The target is a DUF3876 domain-containing protein from Hymenobacter.

Target sequence: MKSKLNQLLTAVAVLTMVLFTSCSSNSGTAQFLGEWQSVDSPERPHMTIQERGDNLTLLEGKKEYPLTYDKDNHKLTVNTGFGAMDIIYLDEKNHLLVSGEGEYTQVAK

Starting binder sequence: SNLEEAIKEFKEKVRKRIEEEKKEEKGPISNFAKSRIVKEVWEGFKDKIPEEKAREVLEEFKNQ

The predicted pose of the binder on its target:
């Protein structure tokens, strides 16, 4: 009966697959990523949201700003020192709503 | 008054910064950018201009 080696190899393979498939929980922020253009003022600099290490950043023009993810309210927040501006993803339109700025559409490649 | 003079100087510097950024971007700038500019300029006026006055100035530029 040689099934013990096969059981060990099977267990190692399953354990390896579990480690390989370890949780990638970016579902909370993935919809924000990309380059975005203002709907109402399309001539404005594009707003790019990108990953920088473990955090997200907002790039607008030549300036970068750290973003904070508010998981409970499903929004990003950027702080300019005079208050926070919120960024919300609008599922039905595939738009961002930026408080005080209006809606942004994703730039097609 | 000293406050009124400081506010005039502050507004002028904010206006110049906004115009410079408009030229750099070759178009209008966002209210997010205006808020950043006002905050940056206000750092040099903290001893003269209370924060709530600087926020009032920001709102003036947002309406333009």
């Amino acid at each position: 009966m040689k099934s013990k080696l096969n059981q060990l190899l099977t267990a190692v393979a399953v354990l390896t697959m579990v480690l390989f498939t370890s949780c990638s929980s970016n579902s909370g922020t993935a919809q924000f990523l990309g380059e975005w253009q203002s709907v109402d003022s399309p001539e404005r600099p594009h707003m790019t949201i990108q990953e920088r290490g473990d955090n997200l950043t907002l790039l607008e023009g030549k300036k970068e700003y750290p973003l904070t993810y508010d998981k409970d309210n499903h929004k990003l927040t950027v702080n300019t020192g005079f208050g926070a501006m919120d960024i919300i993803y609008l599922d039905e339109k595939n738009h961002l709503l930026v408080s005080g700025e209006g809606e942004y559409t994703q730039v097609a490649k | 008054s000293n406050l009124e003079e400081a506010i005039k100087e502050f507004k002028e510097k904010v206006r110049k910064r906004i115009e410079e950024e408009k030229k750099e971007e070759k178009g209008p700038i966002s209210n997010f950018a205006k808020s950043r500019i006002v905050k940056e300029v206000w750092e040099g006026f903290k001893d003269k201009i209370p924060e709530e006055k600087a926020r009032e100035v920001l709102e003036e530029f947002k309406n333009q």

Nothing here is measured in a lab: every structure is computed, and every effect is judged from a predicted interface.

The first mutant changes the binder's glutamate 24 to glutamine and asparagine 31 to arginine. Glu24 grazes target Lys62, while Asn31 lies against target Glu101 and hydrogen bonds to it and to the backbone of Gly100. The pair is predicted to be harmless, with no real gain, so the starting design remains the baseline. Gln24 has no steady partner. Arg31 keeps both hydrogen bonds and reaches target Met85, but binder Phe32 loses its backbone bond to Glu101, which may offset the added contact.

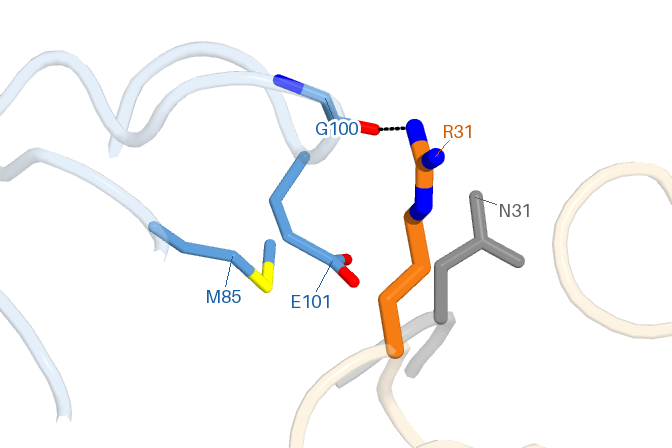
Asparagine 31 to arginine, with the old side chain in gray, the new one in orange, and target Met85, Gly100 and Glu101 in blue. Dashes in these pictures mark polar contacts in a single prediction; a bond that most other predictions lack is treated as absent in the text.

In the binder's third helix, glutamate 51 goes to isoleucine and alanine 54 to glutamine. Both original residues rest on Phe82, in a target loop. The prediction is that these mutations are harmful, and the mutant has no reliable pose. Glutamine may crowd a ring that alanine leaves room for, though Ile51 could equally be responsible.

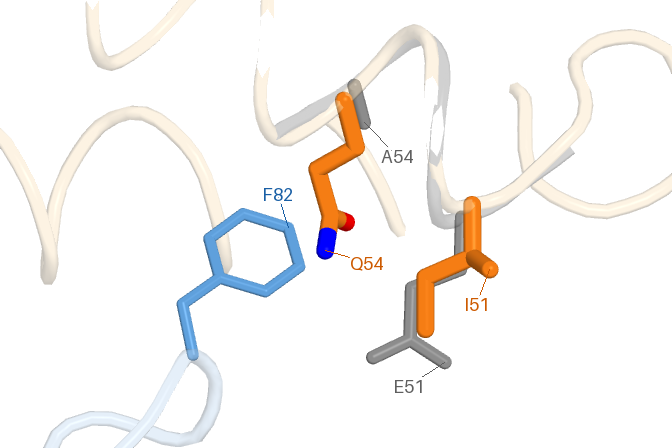
Alanine 54 to glutamine and glutamate 51 to isoleucine near target Phe82, with the mutant laid onto the baseline's pose.

In the second helix, phenylalanine 32 becomes methionine and lysine 39 becomes serine. Phe32 sits on a largely hydrophobic target patch of Leu58, Tyr65, Val78, Thr80 and Met85, and Lys39 lies against target Gly81 and Phe82. Together they are predicted to be very helpful, and this mutant becomes the baseline. Met32 covers the same patch and also reaches target Glu60, while Ser39 adds a hydrogen bond to the Gly81 backbone. A flexible chain may fit the patch better than a rigid ring, and a short hydroxyl may suit the loop, but the credit cannot be divided.

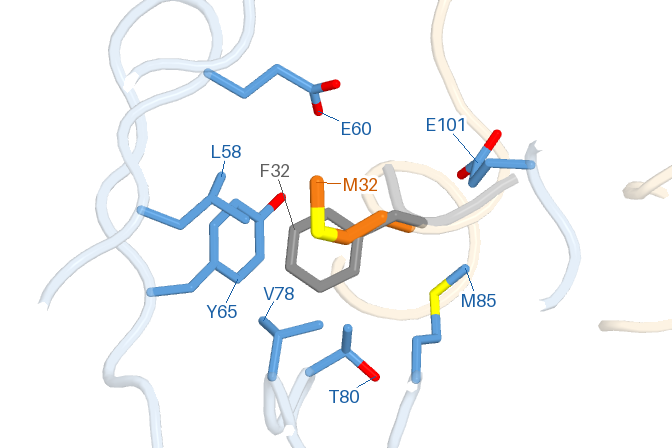
Phenylalanine 32 to methionine, among target Leu58, Glu60, Tyr65, Val78, Thr80, Met85 and Glu101.

Next come serine 30 to asparagine and serine 39 to asparagine. Ser30, in the loop before the second helix, touches target Arg44 and hydrogen bonds to Glu60; Ser39 bonds to the target's Gly81 backbone. This mutant is predicted to be very harmful and cannot be placed with confidence. Asparagine is still polar, but its larger amide may not reproduce the hydroxyl's geometry at one or both sites.

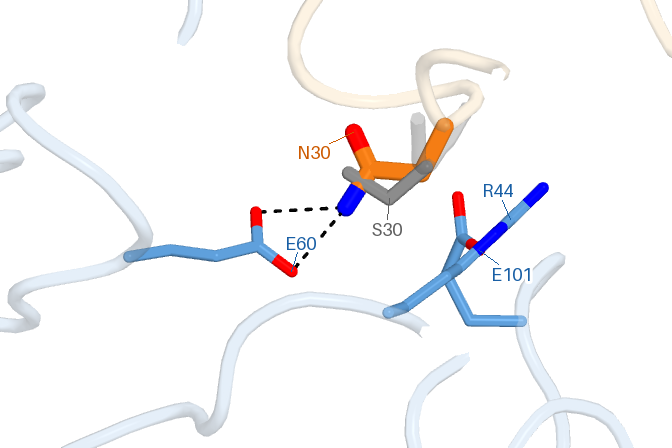
Serine 30 to asparagine, near target Arg44, Glu60 and Glu101.

A related mutant pairs serine 30 to histidine with serine 39 to asparagine, replacing the same hydrogen bonds to target Glu60 and Gly81. It too is predicted to be very harmful, with no dependable pose. A ring may be too bulky at position 30, but both mutants carry Asn39, which could account for both results.

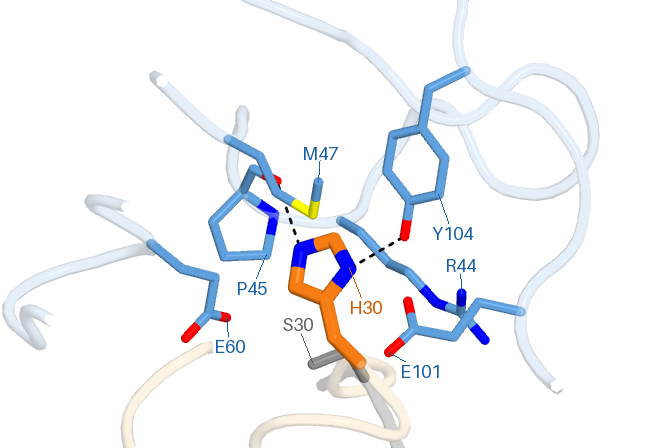
Serine 30 to histidine, with target Arg44, Pro45, Met47, Glu60, Glu101 and Tyr104.

Methionine 32 to valine is combined with arginine 55 to tryptophan. Met32 covers the target's hydrophobic patch, and Arg55 lies on target Phe82 and hydrogen bonds to its backbone. The combination is predicted to be harmless but no improvement, and the baseline stays. Val32 keeps target Tyr65 and Met85 and picks up Met47, losing the rest of the patch. Trp55 lies across Phe82 and Gly83, and binder Ser35 now bonds to the Phe82 backbone in place of Arg55. Gains around that loop may balance thinner packing at position 32.

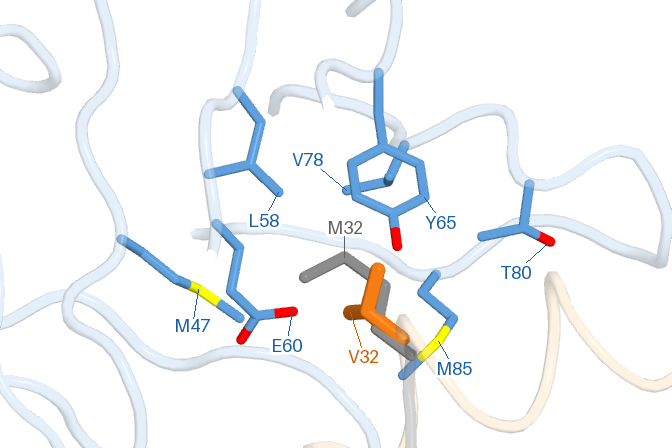
Methionine 32 to valine, with target Met47, Leu58, Glu60, Tyr65, Val78, Thr80 and Met85.

Another mutant takes glutamate 24 to aspartate, glutamate 25 to arginine and arginine 36 to glutamate. In the baseline, Glu24 forms a salt bridge with target Lys62 and Glu25 touches target Pro45. Arg36 lies along target Lys63, despite their shared charge, and both packs against and hydrogen bonds to Tyr65. The set is predicted to be very harmful, leaving no trustworthy pose. Losing the hold on Tyr65 is a plausible cause, as is shortening the acid that reaches Lys62.

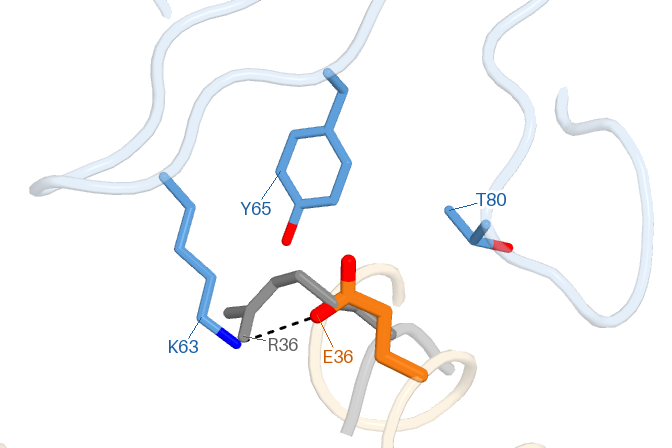
Arginine 36 to glutamate, beside target Lys63, Tyr65 and Thr80.

Glutamate 24 to aspartate returns with isoleucine 29 to valine and arginine 36 to proline. Ile29 only brushes target Arg44, while Glu24 engages target Lys62 and Arg36 engages Lys63 and Tyr65. Again the mutations are predicted to be very harmful, and the binder's placement is uncertain. Proline cannot supply arginine's hydrogen bond and tends to disrupt a helix, making it a likely contributor.

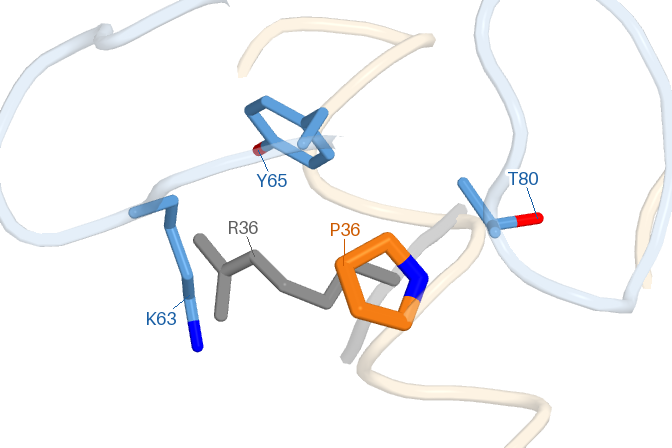
Arginine 36 to proline, beside target Lys63, Tyr65 and Thr80.

Proline 28 to glutamine is then tried with arginine 36 to glutamate. Pro28 rests on target Glu43 and Arg44, and Arg36 on Lys63 and Tyr65. The predicted effect is very harmful. Glu36 does form a salt bridge with target Lys63, as does binder Glu21, but positions 32 and 36 both lose target Tyr65, and Met32 also loses Glu60. Gln28 merely skims target Pro45. Better charge pairing apparently cannot repay the lost contacts at the two sites.

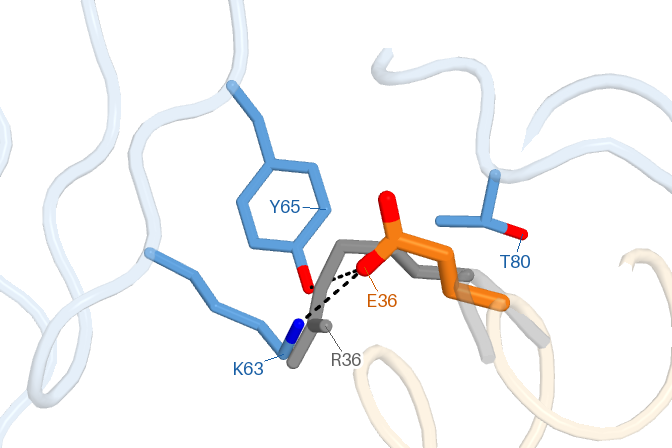
Arginine 36 to glutamate, shown with target Lys63, Tyr65 and Thr80.

The next mutations are glutamate 25 to valine, asparagine 31 to glutamine and serine 35 to glycine. Glu25 touches target Pro45, Asn31 bonds to the target's Gly100 backbone and Glu101, and Ser35 bonds to target Thr80. These are predicted to be helpful, and all three enter the baseline. Val25 stays on Pro45, and Gln31 keeps the backbone bond to Glu101 and lies against it, though the Gly100 bond is gone. Gly35 only grazes Thr80 and Phe82. With hydrogen bonds lost, the contacts do not readily explain the gain; valine may be a better nonpolar partner for proline.

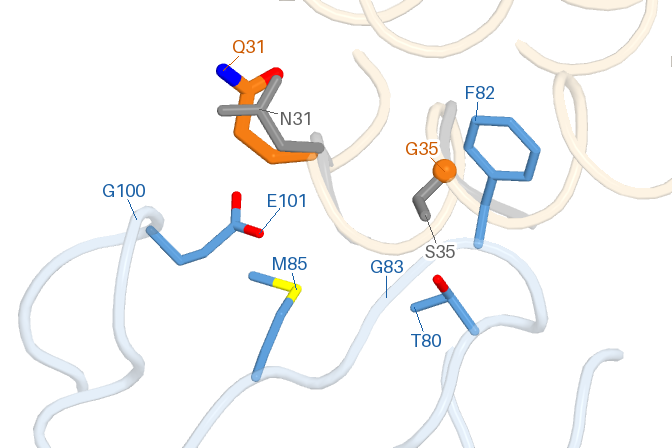
Asparagine 31 to glutamine and serine 35 to glycine, with target Thr80, Phe82, Gly83, Met85, Gly100 and Glu101.

Glutamate 24 to valine comes with proline 28 to aspartate. Glu24 now makes only slight contact with target Lys62, and Pro28 still sits on target Glu43 and Arg44. This pair is predicted to be very harmful. Val24 finds no lasting partner, and Asp28 trades proline's packing for a negative charge near Glu43. Repulsion may contribute, but the neutral Gln28 also appeared in a poor mutant, so the lost ring may matter more.

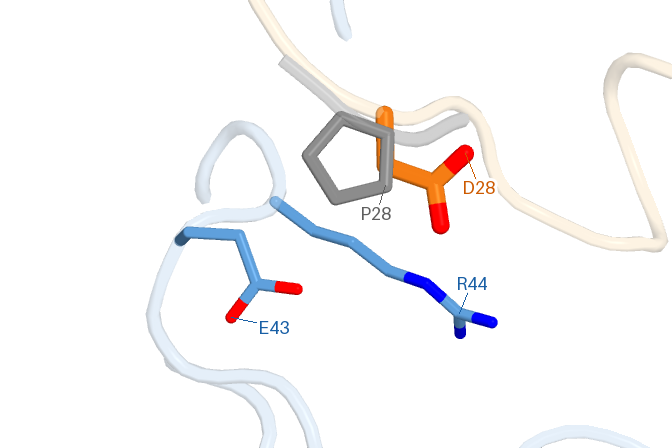
Proline 28 to aspartate, next to target Glu43 and Arg44.

One mutant combines glutamate 21 to lysine, serine 30 to glutamine and alanine 54 to glutamine. Glu21 brushes target Lys63, Ser30 touches target Arg44 and bonds to Glu60, and Ala54 rests on target Phe82. A very harmful effect is predicted, with no convincing pose. Each mutation is suspect: Lys21 could put a positive charge near Lys63, and the glutamines add bulk where small residues meet the target.

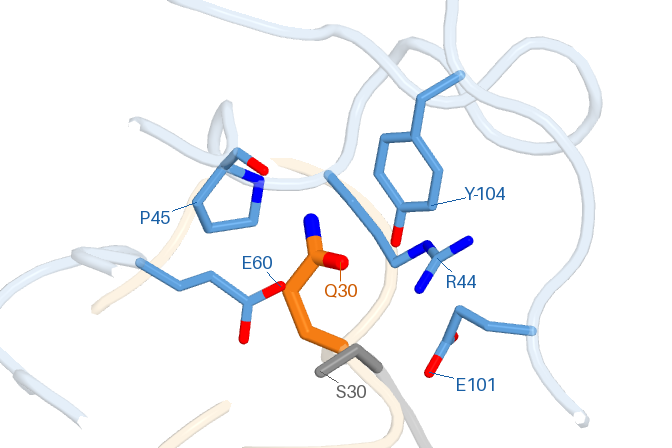
Serine 30 to glutamine near target Arg44, Pro45, Glu60, Glu101 and Tyr104, with the mutant laid onto the baseline's pose.

Methionine 32 to lysine is paired with valine 38 to alanine. Met32 spans the target's hydrophobic patch as far as Glu60, and Val38 touches target Phe82. The mutations are predicted to be helpful, and both are carried forward. Lys32 still lies on target Leu58, Tyr65, Val78 and Met85, while forming salt bridges with Glu60 and Glu101 and a hydrogen bond to Tyr104. Ala38 keeps Phe82, and binder Ser30 comes off target Arg44. Lysine probably suits this site because its carbon chain covers the patch and its amine meets the neighboring acids, although Ala38 may share the credit.

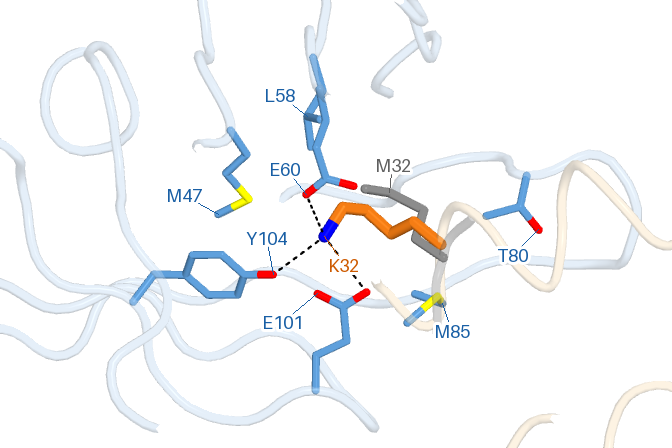
Methionine 32 to lysine, with target Met47, Leu58, Glu60, Thr80, Met85, Glu101 and Tyr104.

On this baseline, valine 25 goes to methionine, isoleucine 29 to methionine and serine 30 to histidine. Val25 touches target Pro45, Ile29 skims Arg44, and Ser30 now bonds to both target Glu60 and Glu101. The three are predicted to be very harmful together. His30 bonds to Arg44 and Glu60 and presses against Glu101 without bonding to it. Met29 still only skims Arg44, Met25 leaves Pro45, and binder Pro28 loses target Glu43 while gaining a backbone bond to Arg44. The larger ring may displace the binder's loop, at a cost its new contacts do not cover.

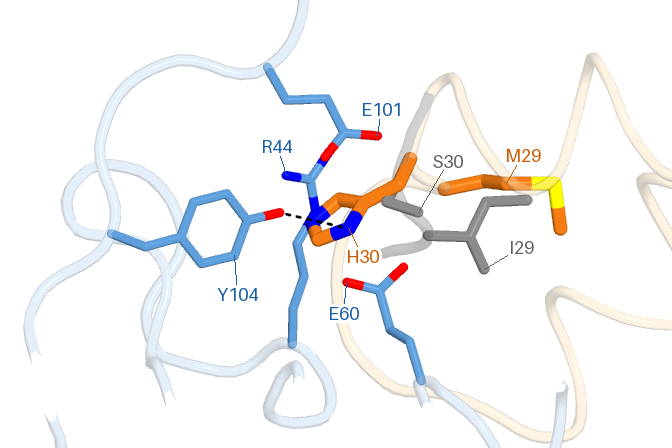
Serine 30 to histidine and isoleucine 29 to methionine, near target Arg44, Glu60, Glu101 and Tyr104.

Lysine 32 to leucine is tried with arginine 36 to threonine and glutamate 51 to valine. Lys32 joins the target's hydrophobic patch to Glu60, Glu101 and Tyr104, Arg36 holds target Lys63 and Tyr65, and Glu51 grazes target Phe82. The mutant is predicted to be very harmful. Leu32 keeps the hydrophobic contacts and backbone bond but loses the salt bridges and the Tyr104 bond. Thr36 touches Tyr65 without bonding to it. Val51 settles on Phe82 and binder Glu24 pairs with target Lys62, yet the polar losses seem to outweigh these gains.

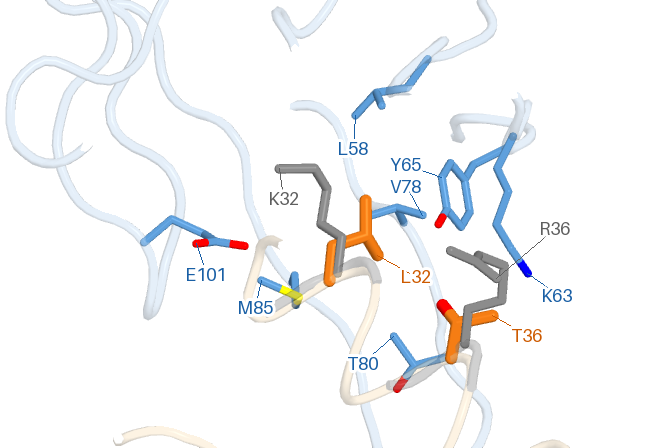
Lysine 32 to leucine and arginine 36 to threonine, with target Leu58, Lys63, Tyr65, Val78, Thr80, Met85 and Glu101.

A further mutant changes proline 28 to asparagine, serine 30 to glutamine and arginine 36 to tyrosine. Pro28 rests on target Glu43 and Arg44, Ser30 bonds to Glu60 and Glu101, and Arg36 holds Lys63 and Tyr65. These mutations are predicted to be very harmful, and no reliable pose emerges. Several likely anchors go at once, so none can be singled out.

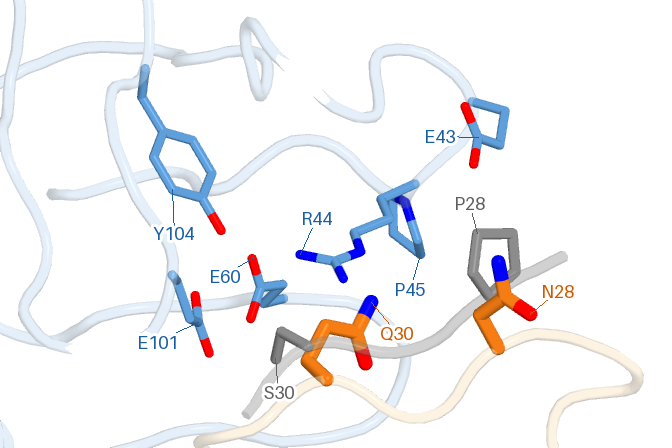
Serine 30 to glutamine and proline 28 to asparagine, with target Glu43, Arg44, Pro45, Glu60, Glu101 and Tyr104.

The best design is the baseline carrying Val25, Gln31, Lys32, Gly35, Ala38 and Ser39. It is predicted to be far better than the start, with a confidently modelled interface.

Final binder sequence: SNLEEAIKEFKEKVRKRIEEEKKEVKGPISQKAKGRIASEVWEGFKDKIPEEKAREVLEEFKNQ

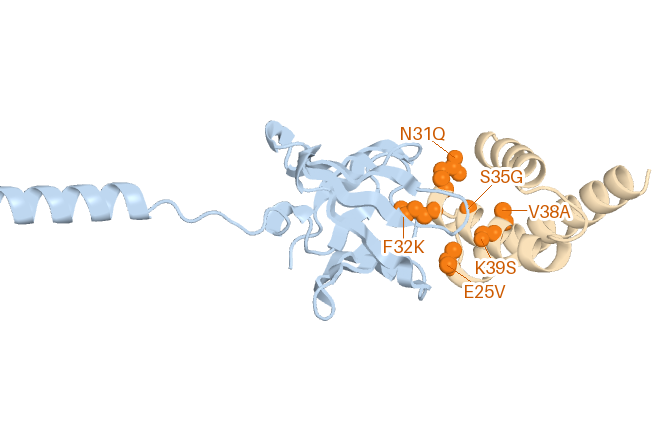
The final complex, with the target in pale blue, the binder in pale orange and side chains that differ from the start as orange spheres.

The predictions favor a long, flexible side chain at binder position 32, preferably lysine, which covers target Leu58, Tyr65, Val78 and Met85 while pairing with Glu60 and Glu101. Beside it, they favor a small hydroxyl at position 30 for those same acids, and backbone bonds from positions 31 and 32 to Glu101. Binder Pro28 and Val25 supply compact packing on the target loop from Glu43 to Pro45, and Arg36 holds target Tyr65 despite the nearby Lys63. Around target Phe82, the favored arrangement mixes small binder residues (Ala38, Ser39, Ala54) with larger ones (Trp42, Arg55, Leu58).

The predictions argue against replacing binder Pro28, Ser30 or Arg36, even for an apparently better charge match, and against asparagine at 39 or glutamine at 54. Every mutant that does so fares worse, but each carries other mutations too, so these preferences remain inferences.